# Fitting an antibody to the loops of NirD

A loop phenylalanine, next to a proline and among several tyrosines, marks the site studied here on NirD, the small subunit of a bacterial nitrite reductase. The binder was an antibody Fv. All structures were computed, and the changes in binding reflect how a structure prediction model judged each variant's interface, with nothing measured.

Target sequence: MQFSQSIATTWITVCSLEDIIPNTGVCALVNDQQVAIFRVGQDQLYAIDNYDPFSKAYVLSRGIVGDRNGIPKVASPIYKQNFNLKTGECFDDSAVTIRTFAVQLIDNQVQIGLS

Starting design: VH: QVQLTESGPGLVAPSQSLSITCTVSGFSLTSYGVHWVRQPPGKGLEWLVVIWSGGDTGYNSALKSRLSISKDNSKSQVFLKMNSLQTDDTAMYYCARGLLMDYWGQGTTLTVSS VL: DIELTQSPATLSVTPGDSVSLSCRASQSVKYYLHWYQQKSHESPRLLIKYASTLMSGIPSRFSGSGSGTDFTLSINSVETEDFGMYFCQQDLSDPSTFGGGTKLEIK

Predicted structure:
């Protein structure tokens, strides 16, 4: 399967790394899009759409971070569906995918890439 | 193979209640949610209700007072109940799997007529 | 409720023609717009998810485009098996809603 993630052309600084408690997430508004940003362990960052398509609410940043066989995931706080943080794919419904965003850490600043 | 099969009474009098069953195979109700969607003769599709894998539900707000949904995971069955039937509830009733409704049953016809 | 308006209501074509079917939403549904095909006496079949992603097993002559409020389903070189009803559906907000459908029929 070919994932169609565009190379980022614009980077927007949203917070410092310390603003995200390890193994939790925060939500940032980036060009009118709610982006859920997760810190896994000390410095692994992932960014996905904050919108949960099952509950139809902007809540994924409040989800429970974990892993499944070494693959980082978040469980929705509402109906508990699990999303792969790398790909946006739902482990619980194979047809469902949510958008992911490029994220990087530069000089301790968390940046979201837009295309 | 994923299959969904609806079964119901066919003909019901006005003011009575509908009970229809969706029996599934090829997937677990502990993994996927199931929707009910209806289609009046010659008309479009109307979403009614969903039950998610963990048991939480979502309803079409216009119909919520008349609908209930439940399931039995061990029997692979989902149950739709609709009260206070009127003639305009006459439709084909479908069940469908998952958030995106990627698999549908063949439907069961309900006619509400005196 | 988000209304989806499909046009035209009926589209009469000869096999080999290329066609476009329109779906317009009353407010933005972002990319949470899906297309279904329903042939006579059959259940709906999901063709396209998220505006533009073809489901597995759907011929490449089908494509989808659009975001927000304006969406298009295109069929390049219609084949005889393509005749039937086409519905768009949004699931951004409850209740999930369907468009009224476009009937694709042989001229």
């Amino acid at each position: 399967m070919q994932f169609s993630q565009s190379i980022a052309t614009t980077w927007i600084t949203v917070c410092s790394l310390e603003d995200i408690i390890p193994n939790t997430g925060v939500c940032a508004l980036v060009n009118d899009q709610q982006v859920a940003i997760f810190r896994v362990g000390q410095d692994q960052l992932y960014a996905i759409d904050n919108y949960d398509p099952f509950s139809k609410a902007y809540v994924l940043s409040r989800g429970i971070v974990g892993d499944r066989n070494g693959i980082p995931k978040v469980a929705s706080p509402i109906y508990k569906q699990n999303f792969n943080l790398k790909t946006g794919e739902c482990f619980d419904d194979s047809a469902v995918t949510i958008r992911t965003f490029a994220v990087q850490l530069i000089d301790n600043q968390v940046q979201i890439g837009l295309s | 193979q994923v299959q969904l099969t609806e079964s119901g009474p066919g003909l019901v009098a006005p003011s009575q209640s509908l009970s229809i069953t969706c029996t599934v195979s090829g997937f677990s109700l502990t993994s996927y949610g199931v929707h009910w969607v209806r289609q009046p003769p010659g008309k479009g599709l109307e979403w009614l209700v969903v039950i998610w894998s963990g048991g939480d539900t979502g309803y079409n707000s216009a119909l919520k007072s008349r609908l209930s949904i439940s399931k039995d995971n061990s029997k692979s069955q989902v149950f739709l109940k609709m009260n206070s039937l009127q003639t305009d509830d006459t439709a084909m009733y479908y069940c469908a799997r998952g958030l995106l409704m990627d698999y549908w049953g063949q439907g069961t016809t309900l006619t509400v007529s005196s | 409720d988000i209304e989806l308006t499909q046009s035209p209501a009926t589209l009469s074509v000869t096999p080999g023609d290329s066609v476009s079917l329109s779906c317009r939403a009353s407010q933005s549904v972002k990319y949470y717009l899906h297309w279904y095909q329903q042939k006579s006496h059959e259940s709906p079949r999901l063709l396209i998810k998220y505006a533009s992603t073809l489901m597995s097993g759907i011929p490449s002559r089908f494509s989808g485009s659009g975001s927000g409020t304006d969406f298009t389903l295109s069929i390049n070189s219609v084949e005889t098996e393509d005749f039937g009803m086409y519905f768009c559906q949004q699931d951004l907000s409850d209740p999930s809603t369907f468009g009224g459908g476009t009937k694709l029929e042989i001229k």

H: and L: mark the antibody's heavy and light chains, and residues without a prefix belong to NirD. Numbering runs sequentially along each chain and follows no antibody scheme. Each trial was built on the current lead, at first the starting design, and compared with it.

## The light chain at Asp49 and Lys56

Trial 1 made the mutation L:Y31R in CDR-L1, which was expected to reduce affinity sharply. L:Tyr31 had hydrogen-bonded to Asp49, and with arginine the complex could no longer be modelled reliably. Arginine might seem a natural partner for an aspartate, but it lacks the rigid ring, and the target's nearby Arg99 may have repelled it.

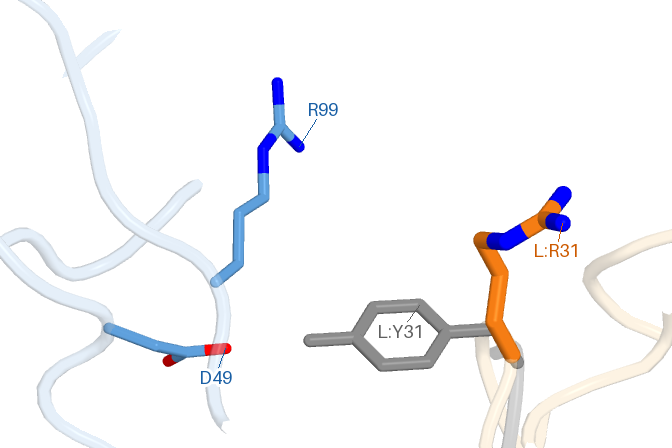
L:Y31R, overlaid on the starting pose near Asp49 and Arg99, with the old side chain gray, the new one orange and target residues blue. Only one of the repeated predictions is pictured each time, with dashes for its possible hydrogen bonds; the discussion ignores those that don't recur across predictions.

In trial 2, L:S96W in CDR-L3 was expected to leave affinity essentially unchanged. The serine had made no consistent contact, whereas the tryptophan lay against Lys56. An aromatic ring can cover a lysine's long side chain, but the extra contact brought no evident gain, and the mutation was not kept.

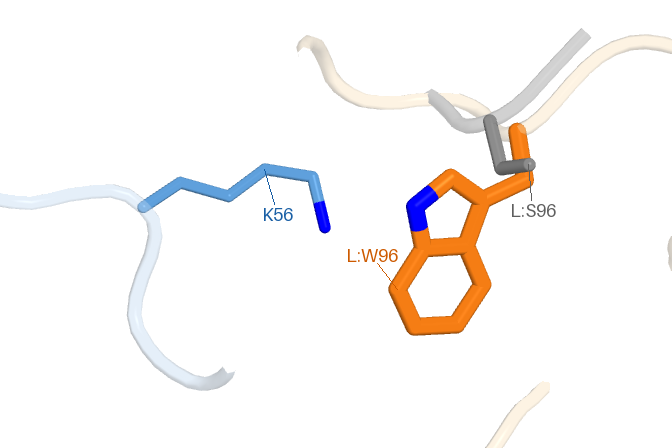
L:S96W beside Lys56.

## Around Pro53, Phe54 and Tyr79

Trial 3 combined H:D56V, H:L99G and L:L92M, and a large reduction in affinity was expected. H:Asp56 had rested on Tyr79, and L:Leu92 on Tyr51. In CDR-H3, H:Leu99 had nestled against Pro53, Phe54 and Val96 while its backbone hydrogen-bonded to Asp93. Glycine would leave that hydrophobic patch uncovered, but with three changes and no dependable model, the loss could not be assigned to one.

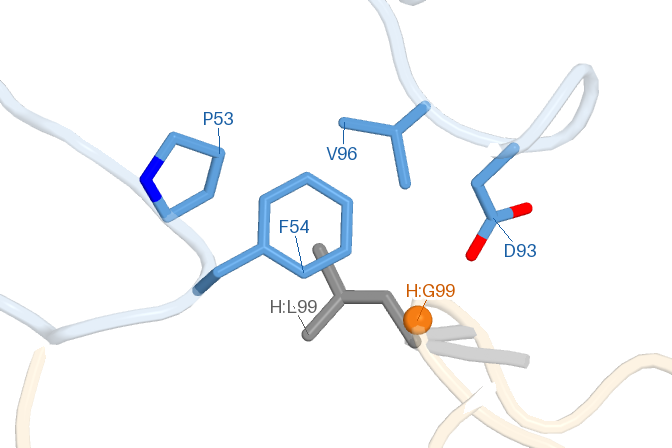
H:L99G with Pro53, Phe54, Asp93 and Val96.

Trial 4 tested H:W52Y in CDR-H2 and was also expected to reduce affinity greatly. H:Trp52 had spanned Phe54 and Tyr79, and the variant found no convincing position on the target. In these surroundings, the smaller ring may have covered too little of the aromatic pair.

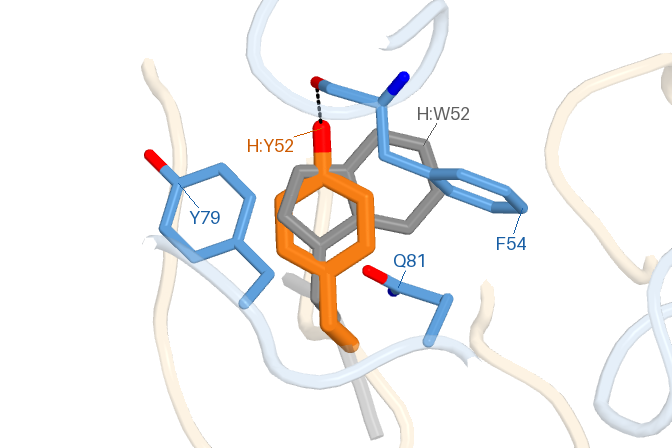
H:W52Y near Phe54, Tyr79 and Gln81.

With H:D56I, L:D91I and L:S93E in trial 5, expected affinity fell steeply. The first mutation replaced the aspartate lying on Tyr79, and the others altered CDR-L3 residues that had only grazed Tyr51 and Lys56. Glutamate near a lysine looks attractive, but no reliable complex emerged, and the earlier contacts did not explain why.

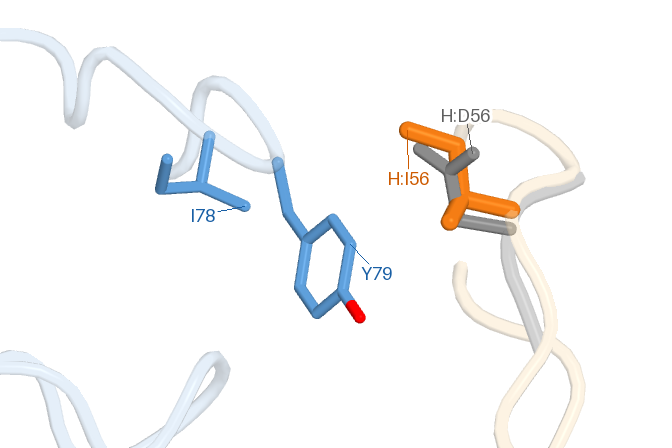
H:D56I beside Ile78 and Tyr79.

Trial 6 introduced H:L99F, L:K30M and L:D91Q, which together were expected to reduce affinity severely. Phenylalanine put a bulkier group where leucine had met Pro53, Phe54 and Val96. Methionine could not reproduce the hydrogen bond from L:Lys30 to Tyr58, and glutamine removed a negative charge near Lys56. Any of these might have left the binding mode as uncertain as it was.

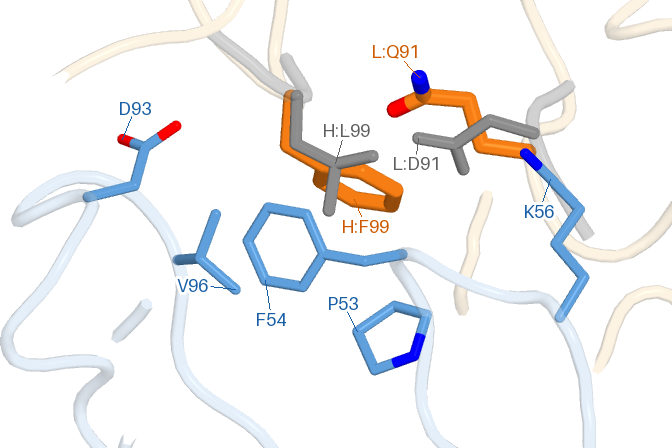
H:L99F and L:D91Q with Pro53, Phe54, Lys56, Asp93 and Val96.

For trial 7, the set H:W52V, H:T57A and H:L99H was expected to reduce affinity, though less drastically. H:His99 kept the leucine's contacts and added a hydrogen bond to the backbone of Pro53. H:Val52 still reached Tyr79 but lost Phe54, and H:Ala57 gave up the threonine's faint contact with Tyr79. Elsewhere, L:Lys30 left Tyr58 for a salt bridge with Asp49. The new polar contacts may have been too little to offset the lost aromatic packing.

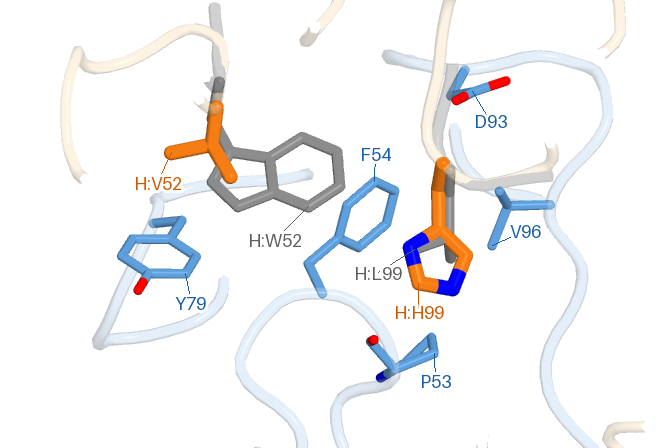
H:L99H and H:W52V with Pro53, Phe54, Tyr79, Asp93 and Val96.

Trial 8 rewrote part of CDR-L3 with L:D91W, L:L92S and L:S93R, at a heavy expected cost in affinity. L:Leu92 had held Tyr51 through both packing and a backbone hydrogen bond. Serine offered less surface for that packing, while losing an aspartate and adding an arginine made the loop more positive near Lys56. Either effect could explain the absence of a credible complex.

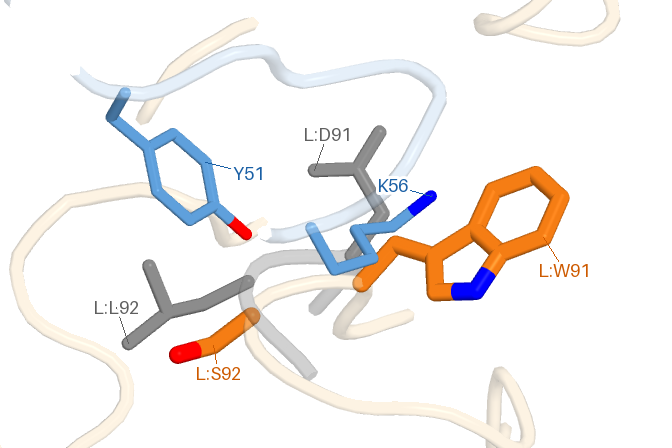
L:L92S and L:D91W near Tyr51 and Lys56.

The single mutation H:L99D in trial 9 was expected to reduce affinity markedly. The leucine's seat on Pro53, Phe54 and Val96 was not recovered in any trustworthy model. Burying a carboxylate against nonpolar groups is costly, and the negative charge of Asp93 probably added to the penalty.

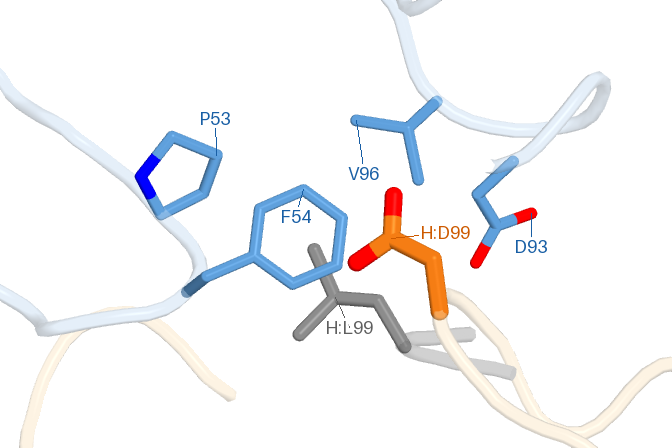
H:L99D, overlaid on the starting pose among Pro53, Phe54, Asp93 and Val96.

## Tyr51, Tyr58 and the surrounding rim

Trial 10 made the mutation L:L92Y, which was expected to enhance affinity. The tyrosine preserved both the packing on Tyr51 and the backbone hydrogen bond to it. It also hydrogen-bonded to Tyr58, which L:Lys30 released. A ring tipped with a hydroxyl apparently suited this spot because it could serve both target tyrosines at once. This variant became the current lead.

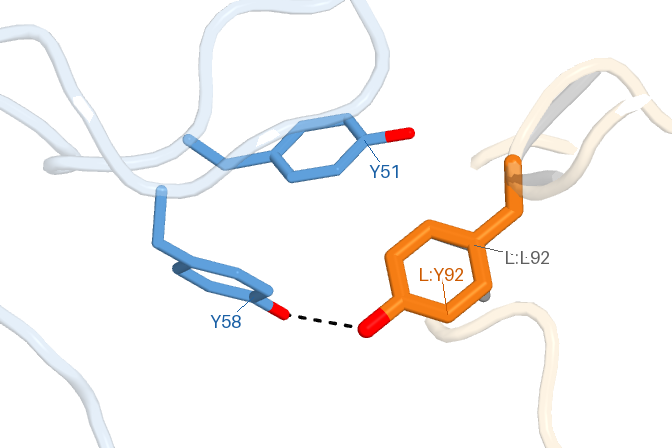
L:L92Y with Tyr51 and Tyr58.

Trial 11 added H:W52Y, L:Y31R and L:S96W to the new lead, and affinity was expected to drop sharply. In the lead, H:Trp52 covered Phe54 and Tyr79, L:Ser96 had no lasting contact, and L:Tyr31 lay on Met1 and Phe3 as well as bonding to Asp49. The variant could not be placed with confidence. Two of its mutations had already fared badly alone, and the combination did not separate their effects.

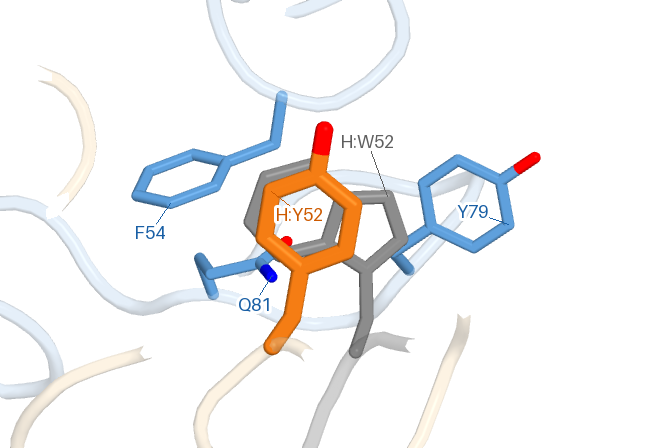
H:W52Y near Phe54, Tyr79 and Gln81.

A large reduction in affinity was expected from trial 12, which brought together H:L99N, L:Y31F and L:Y92I. Asparagine put a polar amide at the hydrophobic patch, and the other mutations removed the hydroxyls available to Asp49 and Tyr58. No dependable model remained to show which change mattered most.

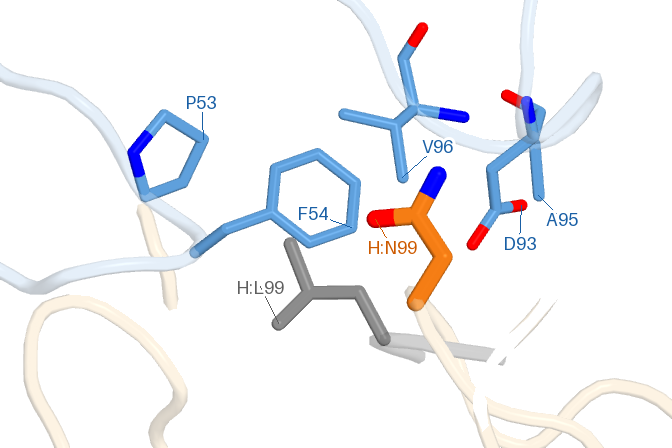
H:L99N, overlaid on the lead's pose with Pro53, Phe54, Asp93, Ala95 and Val96.

In trial 13, H:S31A, H:Y32G and L:Y32R were expected to reduce affinity substantially. In CDR-H1, H:Ser31 had hydrogen-bonded to the backbone of Asp92, while H:Tyr32 had leaned on Asp93 and hydrogen-bonded to Ser94. L:Tyr32 had packed against Tyr51. Removing these side chains probably loosened both chains' hold, and the binding mode became uncertain.

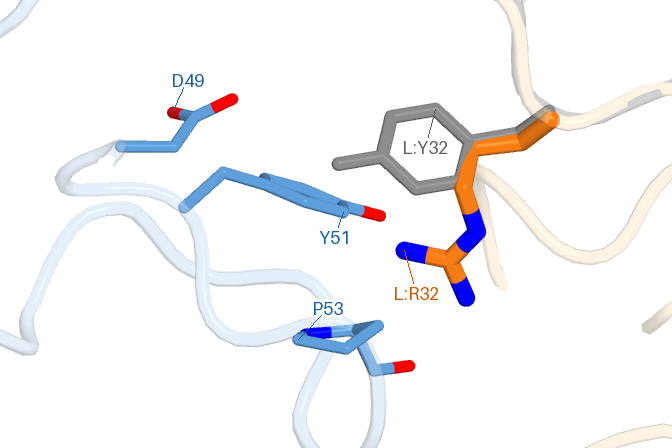
L:Y32R, overlaid on the lead's pose near Asp49, Tyr51 and Pro53.

Trial 14 repeated L:Y31R alone, now on the current lead, and again a steep loss of affinity was expected. No reliable complex replaced the one in which the tyrosine had touched Met1, Phe3 and Asp49. The same result in two backgrounds suggested that a flexible, positive side chain was a poor substitute for the ring.

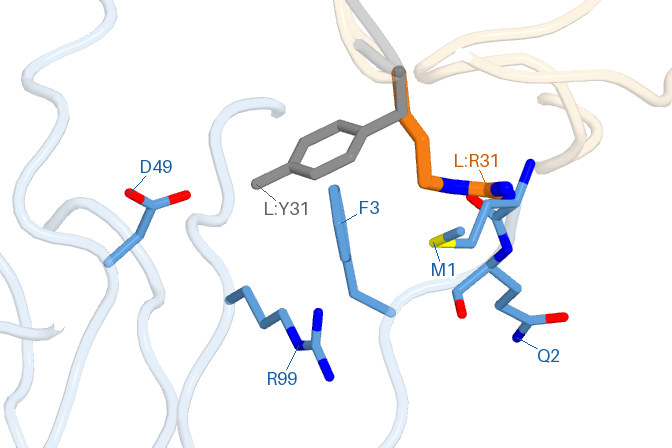
L:Y31R, overlaid on the lead's pose with Met1, Phe3, Asp49 and Arg99.

Trial 15 likewise revisited L:S96W, which this time was expected to reduce affinity greatly. The serine had no regular partner to lose, so the contacts did not explain why the model became unreliable. This background differed from that of trial 2 only by L:L92Y, suggesting that the tryptophan's effect depended on its neighbours.

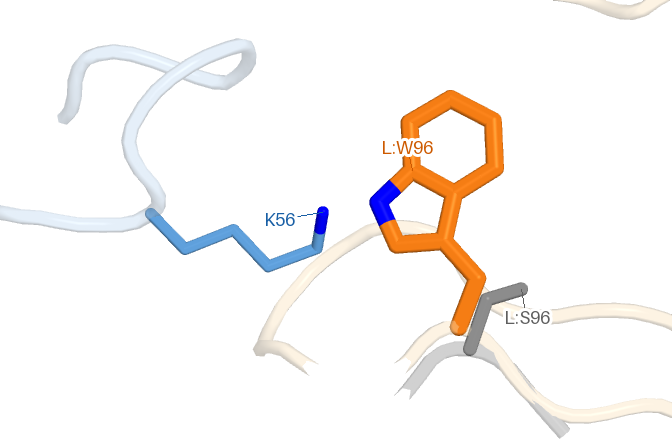
L:S96W, overlaid on the lead's pose beside Lys56.

## From Phe54 to Lys56

Trial 16 combined H:G33L, H:W52Y and L:S96W and was expected to enhance affinity. In CDR-H1, H:Leu33 packed against Phe54, where glycine had offered no steady contact. H:Tyr52 retained the packing on Phe54 and Tyr79 and added a hydrogen bond to the Phe54 backbone, while L:Trp96 lay on Lys56. Elsewhere, H:Asp102 gained contact with Ala95, and L:Tyr31 lost its bond to Asp49.

Neither H:W52Y nor L:S96W had helped alone. The leucine may have filled space left by the smaller ring at H:52, but H:G33L was never tested separately, so the gain belonged to the combination. All three mutations joined L:L92Y in the current lead.

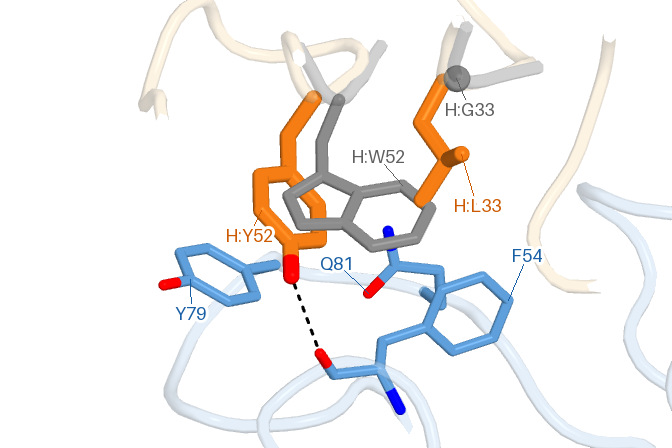
H:W52Y and H:G33L with Phe54, Tyr79 and Gln81.

Trial 17 made H:L100F, L:Y92S and L:S93A, for which a large reduction in affinity was expected. H:Leu100 had rested on Ala95, where phenylalanine might be too bulky, and L:Ser93 had only brushed Lys56. Serine at L:92 lacked both the ring that covered Tyr51 and the reach to Tyr58. With no convincing complex, these causes could not be told apart.

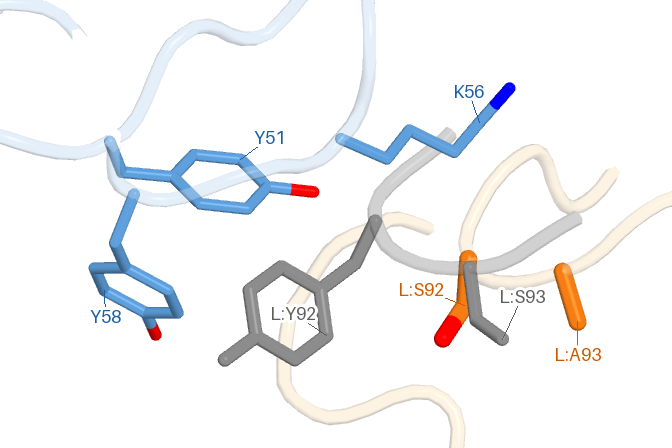
L:Y92S and L:S93A near Tyr51, Lys56 and Tyr58.

## The assembled interface

The best design was the lead from trial 16, carrying H:G33L, H:W52Y, L:L92Y and L:S96W. Its interface was modelled with confidence, and its expected affinity was far above that of the starting design.

Final design: VH: QVQLTESGPGLVAPSQSLSITCTVSGFSLTSYLVHWVRQPPGKGLEWLVVIYSGGDTGYNSALKSRLSISKDNSKSQVFLKMNSLQTDDTAMYYCARGLLMDYWGQGTTLTVSS VL: DIELTQSPATLSVTPGDSVSLSCRASQSVKYYLHWYQQKSHESPRLLIKYASTLMSGIPSRFSGSGSGTDFTLSINSVETEDFGMYFCQQDYSDPWTFGGGTKLEIK

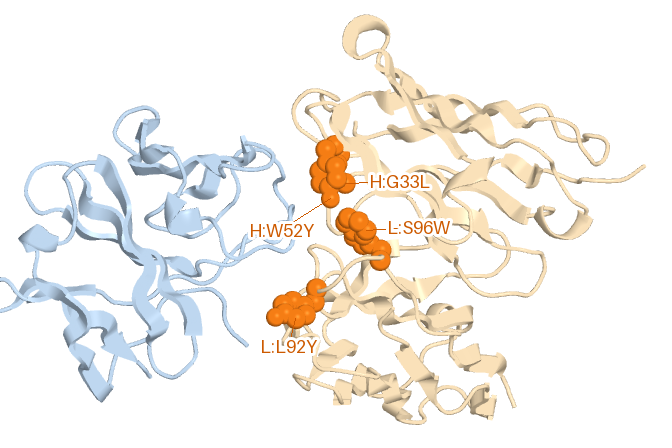
The whole final complex, with NirD pale blue, the antibody pale orange and side chains that differ from the start as orange spheres.

## What NirD asks of a binder

The predictions favored hydrophobic cover for Pro53, Phe54 and Val96, supplied by leucine at H:99, and an aromatic ring at H:52 spanning Phe54 and Tyr79. Tyrosine served at H:52 only when accompanied by H:Leu33 and L:Trp96. On the light chain, they favored tyrosine at L:92, which engaged both Tyr51 and Tyr58, and retaining the ring at L:31 near the target's N terminus.

The best model also kept H:Ser31 and H:Tyr32 hydrogen-bonded to the Asp92–Ser94 loop, L:Tyr32 on Tyr51, and L:Asp94 in a salt bridge with Lys56. L:Lys49 and L:Tyr50 bonded to the backbone of Ala95 and Thr97. None of these residues was tested individually.

The predictions argued most directly against aspartate at H:99, arginine at L:31, and adding H:Tyr52 or L:Trp96 alone. Combinations that shrank the side chain at L:92 or removed the rings at H:32 and L:32 also fared poorly. Overall, they favored closely fitted hydrophobic and aromatic side chains, with hydroxyls placed to reach a polar partner, each chosen together with its neighbours.